# Fitting a nanobody to an RluA pseudouridine synthase

A phenylalanine on a helix is the landmark of this site, a flat, nonpolar ring in a region that also carries lysines and arginines. It belongs to our target, a bacterial pseudouridine synthase of the RluA family, whose members convert uridine in RNA to pseudouridine.

The target sequence, possibly a single domain, is: MLIAKNLKAFEFLKNQFINREIKKTYHAIVSGSVKNDRGVINKPIGRSPRDFRRWLAGRGARGELREAITEYKVLKRFIDKKEKFTYLEIKPKTGRTHQIRVHMKFLNHPIVCDSLYNPNKPYPAELSRLALHASSIEFKNLKNETIRVESSLPLEFKKVVK

The starting nanobody is: QVQLQESGGGLVQAGGSLRLSCAASGRTFRLLAIGWFRQAPGKEREFVAAISFNGGGPYDADSVKGRFAISRDNAKNTVYLQMNSLKPEDTAVYYCAAGDFWGDSVDPDDYDYWGQGTQVTVSS

In silico complex, binder last:
């Protein structure tokens, strides 16, 4: 009883601390041509009422809703085999489960090769998996020192976007 | 994106020790939260321990507190679960899991990547 409440309280405090100090950058390819060159998606996330394995942003989500904020910037709009795509830089301000995937679906520009949130749309042949890449993270460790970790873009992203 | 493989399970007498390993493949291992879960026959999957991508935490369930310790070695893309003072109640299949979220979580639904599991059997 008390153990379960203490676990959730502990996780909450740790998550707030981490979120305040984290700068994480992703690169993604989404379906369609994103209209605005940059934007902010501020929609809380909860469980999907239709599928317990899925998450949903905003109205219609069930259960506990958690604050979720995602910033994006268009790097390039392109066409492959008569289909429109957009290459994005994405900087979430929170780190909720499937946050970027769900927020991009909410924007009606779901991530390419996303079997949960974009199962039906075509995608470039060079891509073989979810077109979402964690490129860098900057955070403070427990000694309050700034740590930066980077991961270079997969080759298939570079090939598709050219 | 990430493939996980557990090892180190086996049969051990009560009071003994085992060290489980979770080897990960993939470029983003360093950016993921890692958890250990276990499932005994006829029971629900139970949280055991978790460690965040920055090594912060680590956090363990009260049932294993003081006996189990989770750690990660990012150079080897491996997470360990050191299990000491083992009891027959610790008998279960142990699963390594990974998720792309900040912090750690006791909820298995937050983890997208799962290993196949390794059996731990503690005899009295």
């Amino acid at each position: 009883m008390l153990i379960a409440k203490n676990l959730k309280a502990f996780e909450f405090l740790k998550n707030q601390f981490i979120n305040r100090e984290i700068k994480k950058t992703y690169h993604a390819i989404v379906s369609g041509s994103v209209k605005n060159d940059r934007g902010v998606i501020n929609k809380p996330i909860g469980r999907s009422p239709r599928d317990f394995r899925r998450w949903l942003a905003g109205r219609g989500a069930r259960g506990e809703l958690r604050e979720a904020i995602t910033e994006y910037k268009v790097l390039k709009r392109f066409i492959d085999k008569k289909e429109k795509f957009t290459y994005l830089e994405i900087k979430p301000k929170t780190g909720r489960t499937h946050q970027i995937r769900v927020h991009m679906k909410f924007l009606n520009h779901p991530i390419v090769c996303d079997s949960l949130y974009n199962p039906n749309k075509p995608y470039p042949a060079e891509l073989s998996r979810l077109a979402l890449h964690a490129s860098s993270i900057e955070f403070k460790n427990l000694k309050n020192e700034t740590i930066r970790v980077e991961s270079s873009l997969p080759l298939e992203f570079k090939k598709v976007v050219k | 994106q990430v493939q996980l493989q557990e090892s180190g399970g086996g049969l051990v007498q009560a009071g003994g020790s085992l060290r489980l390993s979770c080897a990960a493949s993939g470029r983003t291992f360093r950016l993921l939260a890692i958890g250990w879960f276990r499932q005994a026959p006829g029971k629900e999957r139970e949280f055991v321990a978790a460690i965040s991508f920055n090594g912060g935490g680590p956090y363990d369930a009260d049932s294993v507190k003081g006996r189990f310790a989770i750690s990660r070695d990012n150079a080897k893309n491996t997470v360990y679960l050191q299990m000491n003072s083992l009891k027959p109640e610790d008998t279960a299949v142990y699963y390594c899991a990974a998720g792309d979220f900040w912090g750690d979580s006791v909820d298995p639904d937050d983890y997208d990547y799962w290993g196949q599991g390794t059996q731990v059997t503690v005899s009295s």

Every effect here comes from how a structure prediction model rates the interface, and neither the structures nor the outcomes have been checked by experiment. Numbering runs sequentially along each chain, following no antibody scheme. All substitutions are in the nanobody's binding loops, CDR1 to CDR3. Each mutant is built on and compared with the current lead, initially the starting design, which has no reliable placement on the target.

## CDR1 and the far end of CDR3

What happens if we change phenylalanine 29 to asparagine in CDR1 and aspartate 109 to histidine in CDR3?

Prediction: The pair is computed to be unfavorable. It removes a nonpolar ring and a negative charge, but neither design docks convincingly, so any apparent contacts are too uncertain to explain the result.

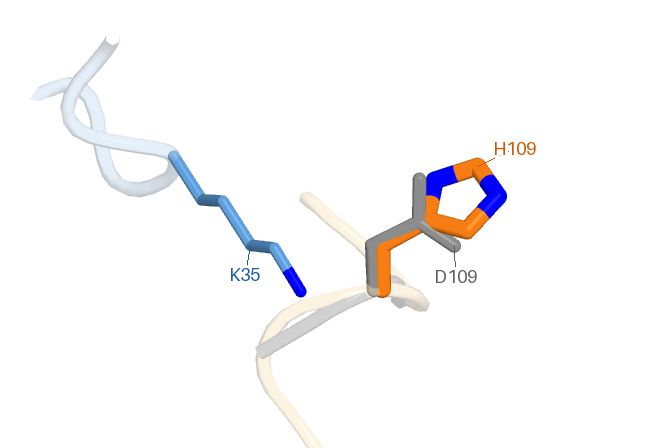
Aspartate 109 to histidine near target Lys35, with the old side chain gray, the new one orange and the target blue. Here and below, any dashes link polar atoms that lie close in one sampled model; some don't hold up in repeat predictions, and the text doesn't count them.

And phenylalanine 29 to asparagine by itself?

Prediction: Predicted affinity is lower, and the placement stays uncertain. A phenylalanine here often tucks into the nanobody to support CDR1, a job that a small polar amide may do poorly.

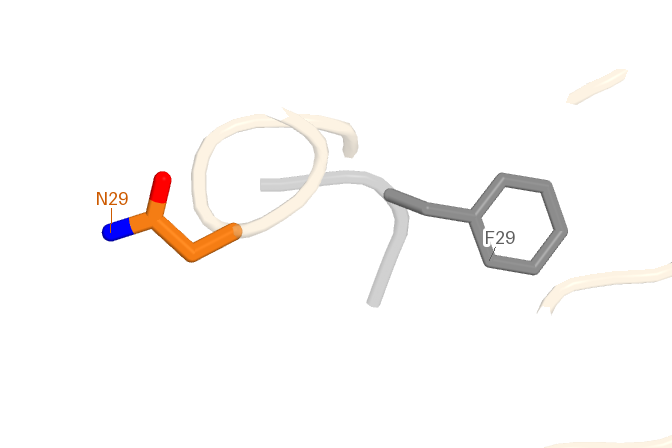
Phenylalanine 29 to asparagine, with no target residue close enough to draw.

## Rings, glycines and charges across the loops

How does CDR3 take phenylalanine 101 to tyrosine together with tryptophan 102 to phenylalanine?

Prediction: This mutant is predicted to bind more weakly. Both positions stay aromatic, one gaining a hydroxyl and the other shrinking, but no dependable pose shows which matters.

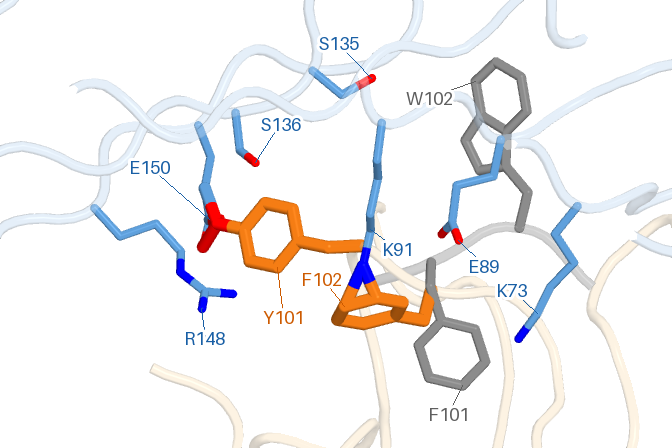
Phenylalanine 101 to tyrosine and tryptophan 102 to phenylalanine, with target residues including Glu89, Lys91 and Arg148.

What about leucine 31 to phenylalanine in CDR1, with aspartate 110 to arginine in CDR3?

Prediction: The result is a predicted loss. Reversing a negative charge might suit this arginine-bearing site poorly, though without a settled pose that is conjecture.

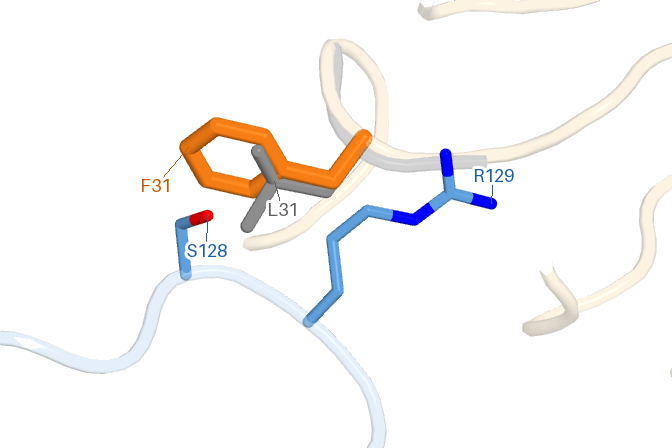
Leucine 31 to phenylalanine beside target Ser128 and Arg129.

What follows from glycine 56 to tyrosine in CDR2 and glycine 103 to lysine in CDR3?

Prediction: The combination is predicted to be deleterious. Docking remains unresolved, but glycine permits turns that other residues resist, so either loop may be strained.

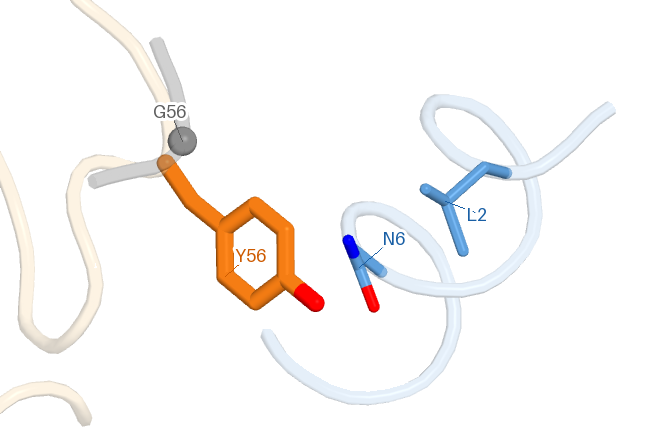
Glycine 56 to tyrosine near target Leu2 and Asn6.

What does arginine 27 to methionine do in CDR1?

Prediction: It lowers predicted affinity. The side chain stays long and flexible while losing its charge and hydrogen-bond donors, yet there are no trustworthy contacts to connect that with the loss.

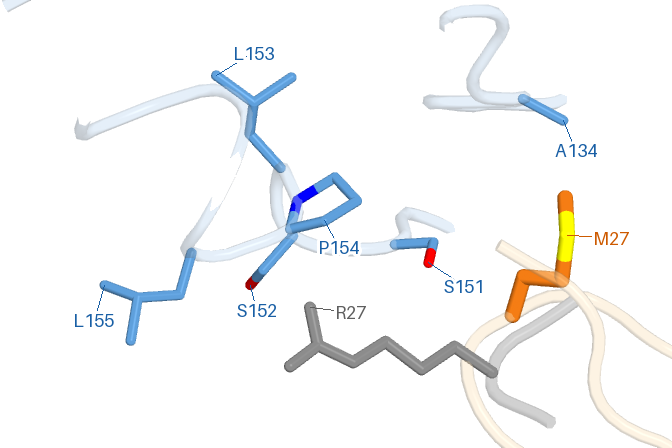
Arginine 27 to methionine, with target Ala134 and Ser151 through Leu155.

How does leucine 31 to phenylalanine fare alongside aspartate 112 to asparagine in CDR3?

Prediction: Together they are computed to be unfavorable. Asparagine keeps aspartate's shape without its charge, but with two substitutions and no credible pose we can blame neither.

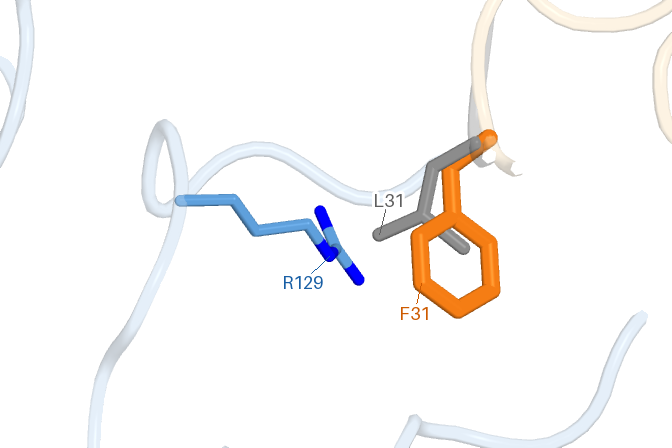
Leucine 31 to phenylalanine next to target Arg129.

## The first half of CDR3 and the neighboring loops

What if CDR3 takes tryptophan 102 to threonine and aspartate 104 to glutamine?

Prediction: Weaker binding is predicted. The loop gives up a broad ring and a charge, and its position against the target remains undefined.

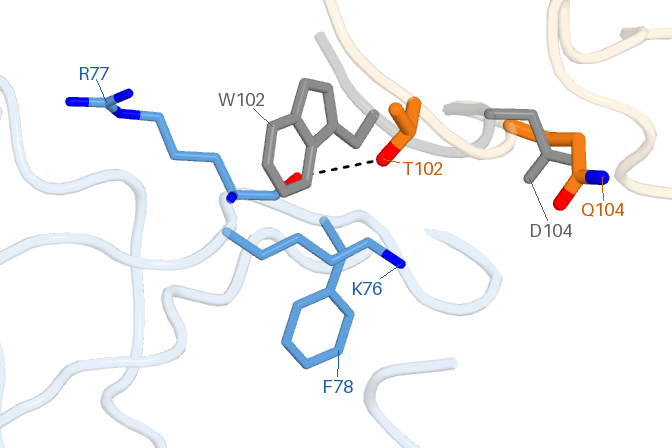
Tryptophan 102 to threonine and aspartate 104 to glutamine, with target Lys76, Arg77 and Phe78.

Where do leucine 31 to methionine and phenylalanine 101 to tryptophan take us?

Prediction: They bring a predicted loss. Both side chains remain hydrophobic, one more flexible and one larger, and the uncertain complex offers no explanation.

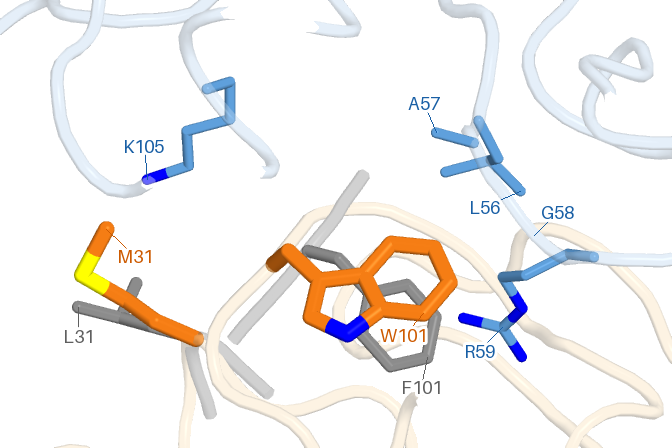
Leucine 31 to methionine and phenylalanine 101 to tryptophan, with target Leu56 through Arg59 and Lys105.

What would you expect from arginine 27 to tyrosine, with serine 105 to asparagine in CDR3?

Prediction: Predicted affinity is lower, with no firm placement. Both mutants lacking Arg27 fall behind, which suggests the arginine is useful, although Asn105 could also contribute here.

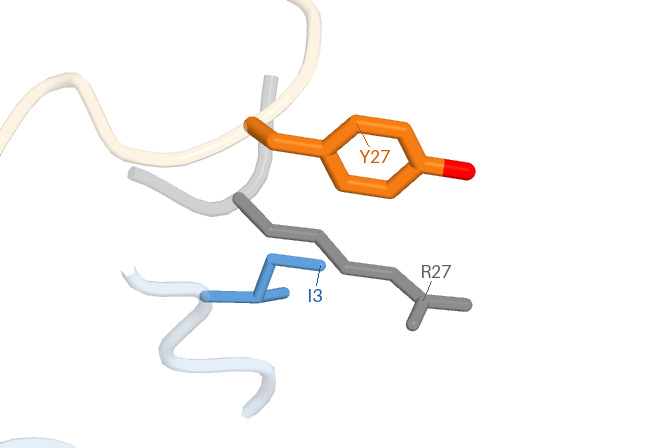
Arginine 27 to tyrosine near target Ile3.

How about the adjacent CDR3 substitutions aspartate 100 to threonine and phenylalanine 101 to tryptophan?

Prediction: They are predicted to be deleterious. Either the lost charge or the added bulk could be responsible, and the pose is too doubtful to decide.

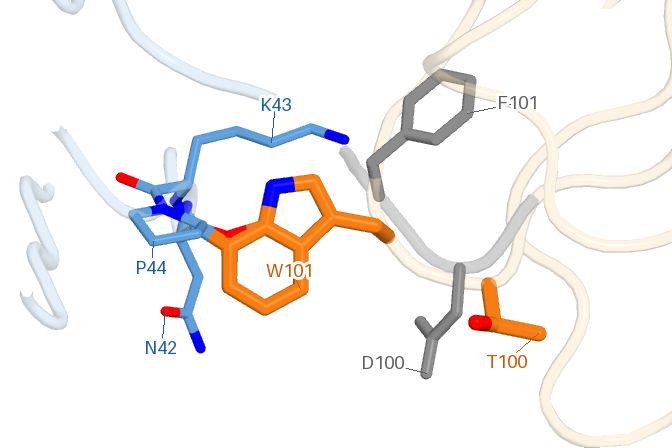
Aspartate 100 to threonine and phenylalanine 101 to tryptophan, with target Asn42, Lys43 and Pro44.

What comes of tryptophan 102 to tyrosine plus glycine 103 to tyrosine?

Prediction: The mutant is expected to bind more weakly. Neighboring tyrosines may crowd or stiffen the loop, but no reliable contacts test that idea.

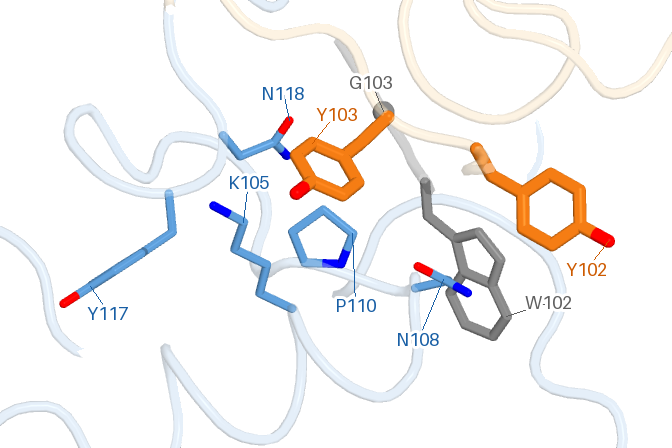
Tryptophan 102 and glycine 103 each to tyrosine, with target residues including Lys105, Pro110 and Tyr117.

And tyrosine 59 to methionine in CDR2, with tryptophan 102 to phenylalanine?

Prediction: This pair is computed to be unfavorable and docks ambiguously, so the starting design remains the current lead. Every replacement of Trp102 has accompanied a loss, though always with a second substitution.

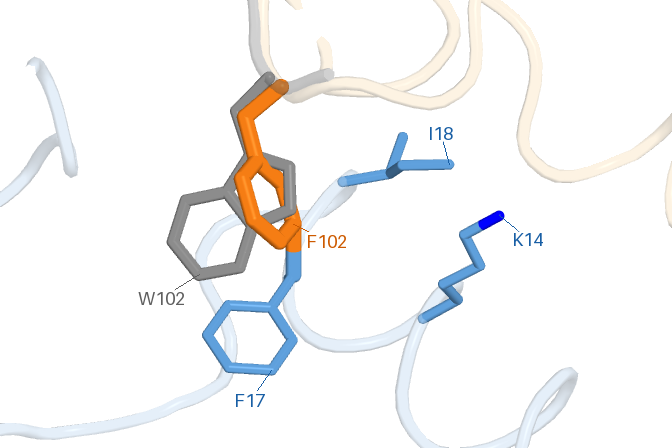
Tryptophan 102 to phenylalanine, with target Lys14, Phe17 and Ile18.

## Position 31 and the second half of CDR3

What does aspartate 109 to tyrosine do alone?

Prediction: Predicted affinity is higher, and this mutant becomes the current lead. The previously unplaced nanobody now adopts a defined pose, with its Tyr109 resting against target Phe52. An aromatic ring plausibly suits that neighbor better than a carboxylate does. The earlier histidine here tells us little, since its companion, Asn29, is unfavorable by itself.

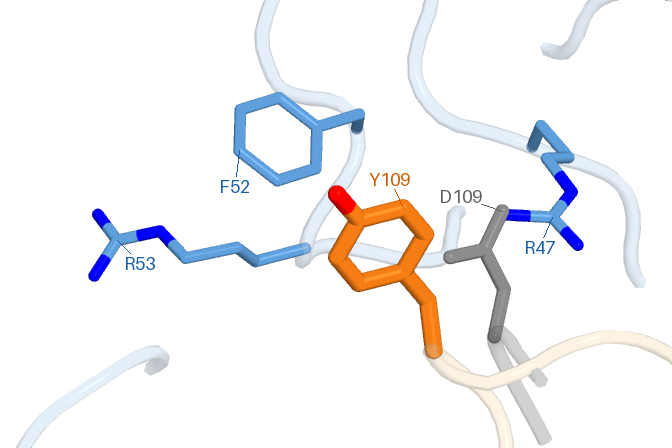
Aspartate 109 to tyrosine, with target Arg47, Phe52 and Arg53.

What happens with leucine 31 to tyrosine and, in CDR3, aspartate 107 to asparagine?

Prediction: There is a large predicted loss. In the current lead, binder Leu31 hydrogen-bonds through its backbone to target Lys24 and lies against target Ala134, Ile137 and Val149, while binder Asp107 forms a salt bridge with target Arg47. The mutant no longer docks reliably. A hydroxyl may be costly to bury in that nonpolar patch, and neutral asparagine cannot form the salt bridge, so either substitution could be responsible.

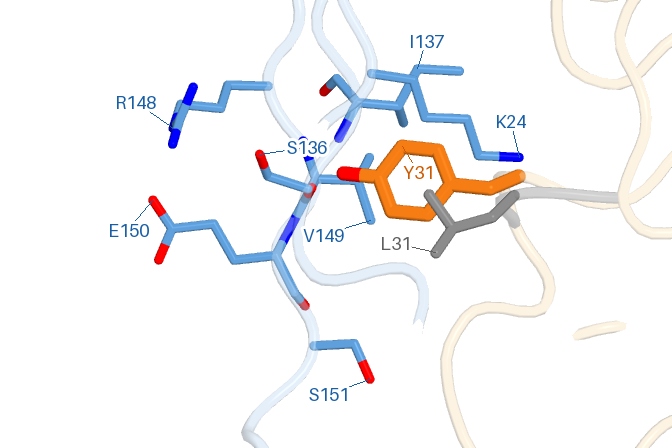
Leucine 31 to tyrosine, with target residues including Lys24, Ile137 and Val149.

What about leucine 31 to phenylalanine with aspartate 110 to serine?

Prediction: This mutant is predicted to bind far more tightly, and both substitutions join Tyr109 in the current lead. Binder Phe31 keeps leucine's contacts and also presses against target Lys24, Ser135, Ser136, Glu150 and Ser151. Binder Ser110 touches and hydrogen-bonds to target Thr97, just as the aspartate does.

A broad ring covering more of the target's strands is an appealing explanation. Yet Phe31 also appears in two losing mutants, with other partners and without Tyr109, so the credit belongs to the pair in this background.

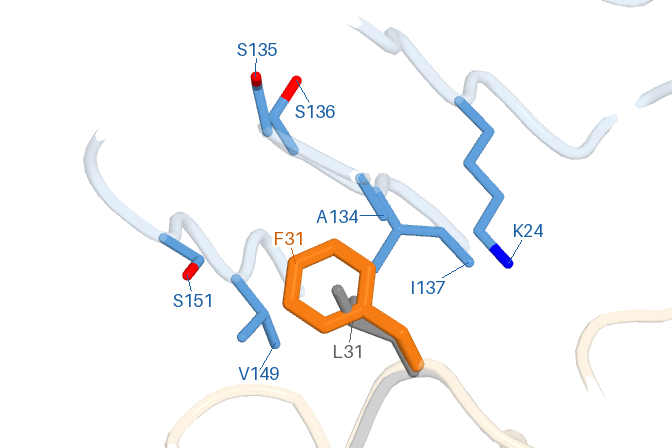
Leucine 31 to phenylalanine, with target Lys24, Ala134 through Ile137, Val149 and Ser151.

## The aromatic rings of CDR3

What is the effect of tyrosine 109 to phenylalanine?

Prediction: Predicted affinity is far lower. In the current lead, binder Tyr109 nestles against target Phe52, Arg53 and Trp55, whereas Phe109 finds no lasting contact. The nanobody shifts, and CDR2 suffers too: its Ser52 and Phe53 leave target Phe17, our landmark ring, and its Asn54 loses a hydrogen bond to the backbone of target Leu13. Only a hydroxyl is missing. It may help orient the ring, but it shows no hydrogen bond to the target, so the contacts leave its role unexplained.

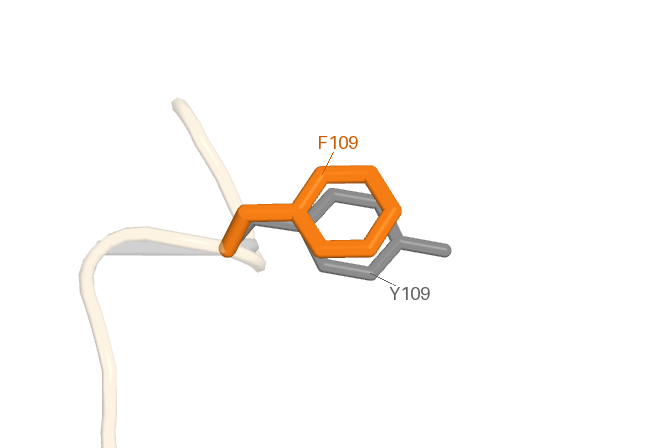
Tyrosine 109 to phenylalanine, with no target residue within drawing distance.

And what of phenylalanine 101 to glycine?

Prediction: It is predicted to be strongly deleterious. Binder Phe101 only grazes target Gly95, Arg96 and Thr97, yet with glycine the defined pose disappears. Such light contact hardly explains the loss. Perhaps the ring braces CDR3 and positions its neighbors Asp100 and Trp102, while glycine lets the loop wander.

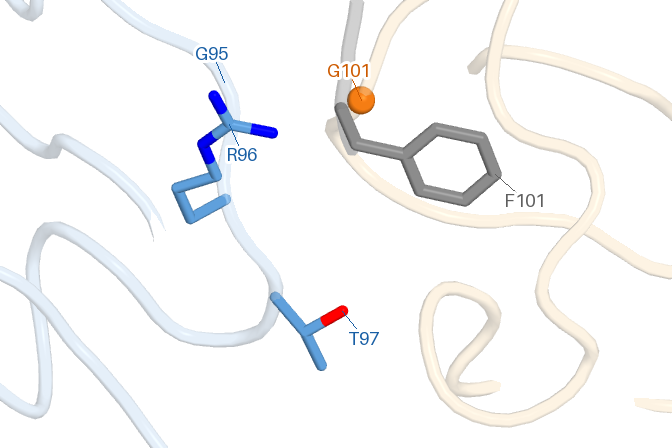
Phenylalanine 101 to glycine, with target Gly95, Arg96 and Thr97.

## The whole interface

The best design overall carries leucine 31 to phenylalanine, aspartate 109 to tyrosine and aspartate 110 to serine. Its interface is confidently modelled, and its predicted affinity is far higher than the starting design's.

Its sequence is: QVQLQESGGGLVQAGGSLRLSCAASGRTFRFLAIGWFRQAPGKEREFVAAISFNGGGPYDADSVKGRFAISRDNAKNTVYLQMNSLKPEDTAVYYCAAGDFWGDSVDPYSYDYWGQGTQVTVSS

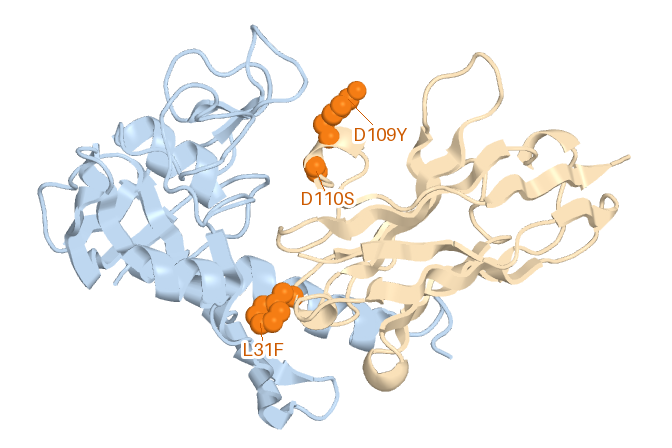
The final complex, with the target pale blue, the binder pale orange and the substituted side chains as orange spheres.

So what does this target want? The predictions favor aromatic side chains on separate patches. Binder Phe31 covers the target strands around Ile137 and Val149, binder Tyr109 meets target Phe52 and Trp55, and binder Phe53 and Trp102 share target Phe17 and Ile22.

Polar contacts complete the modelled interface. Binder Asp100, Asp107 and Asp112 pair with target Lys24, Arg47 and Arg101 respectively, although none is tested alone. A small polar serine at binder position 110 hydrogen-bonds to target Thr97, and binder Arg27 does so to target Ser152.

The predictions argue most clearly against removing the hydroxyl of binder Tyr109 or the ring of Phe101, and they favor keeping Arg27 and Phe29. More tentatively, they discourage tyrosine at position 31, replacing Trp102 and neutralizing the salt-bridging aspartates.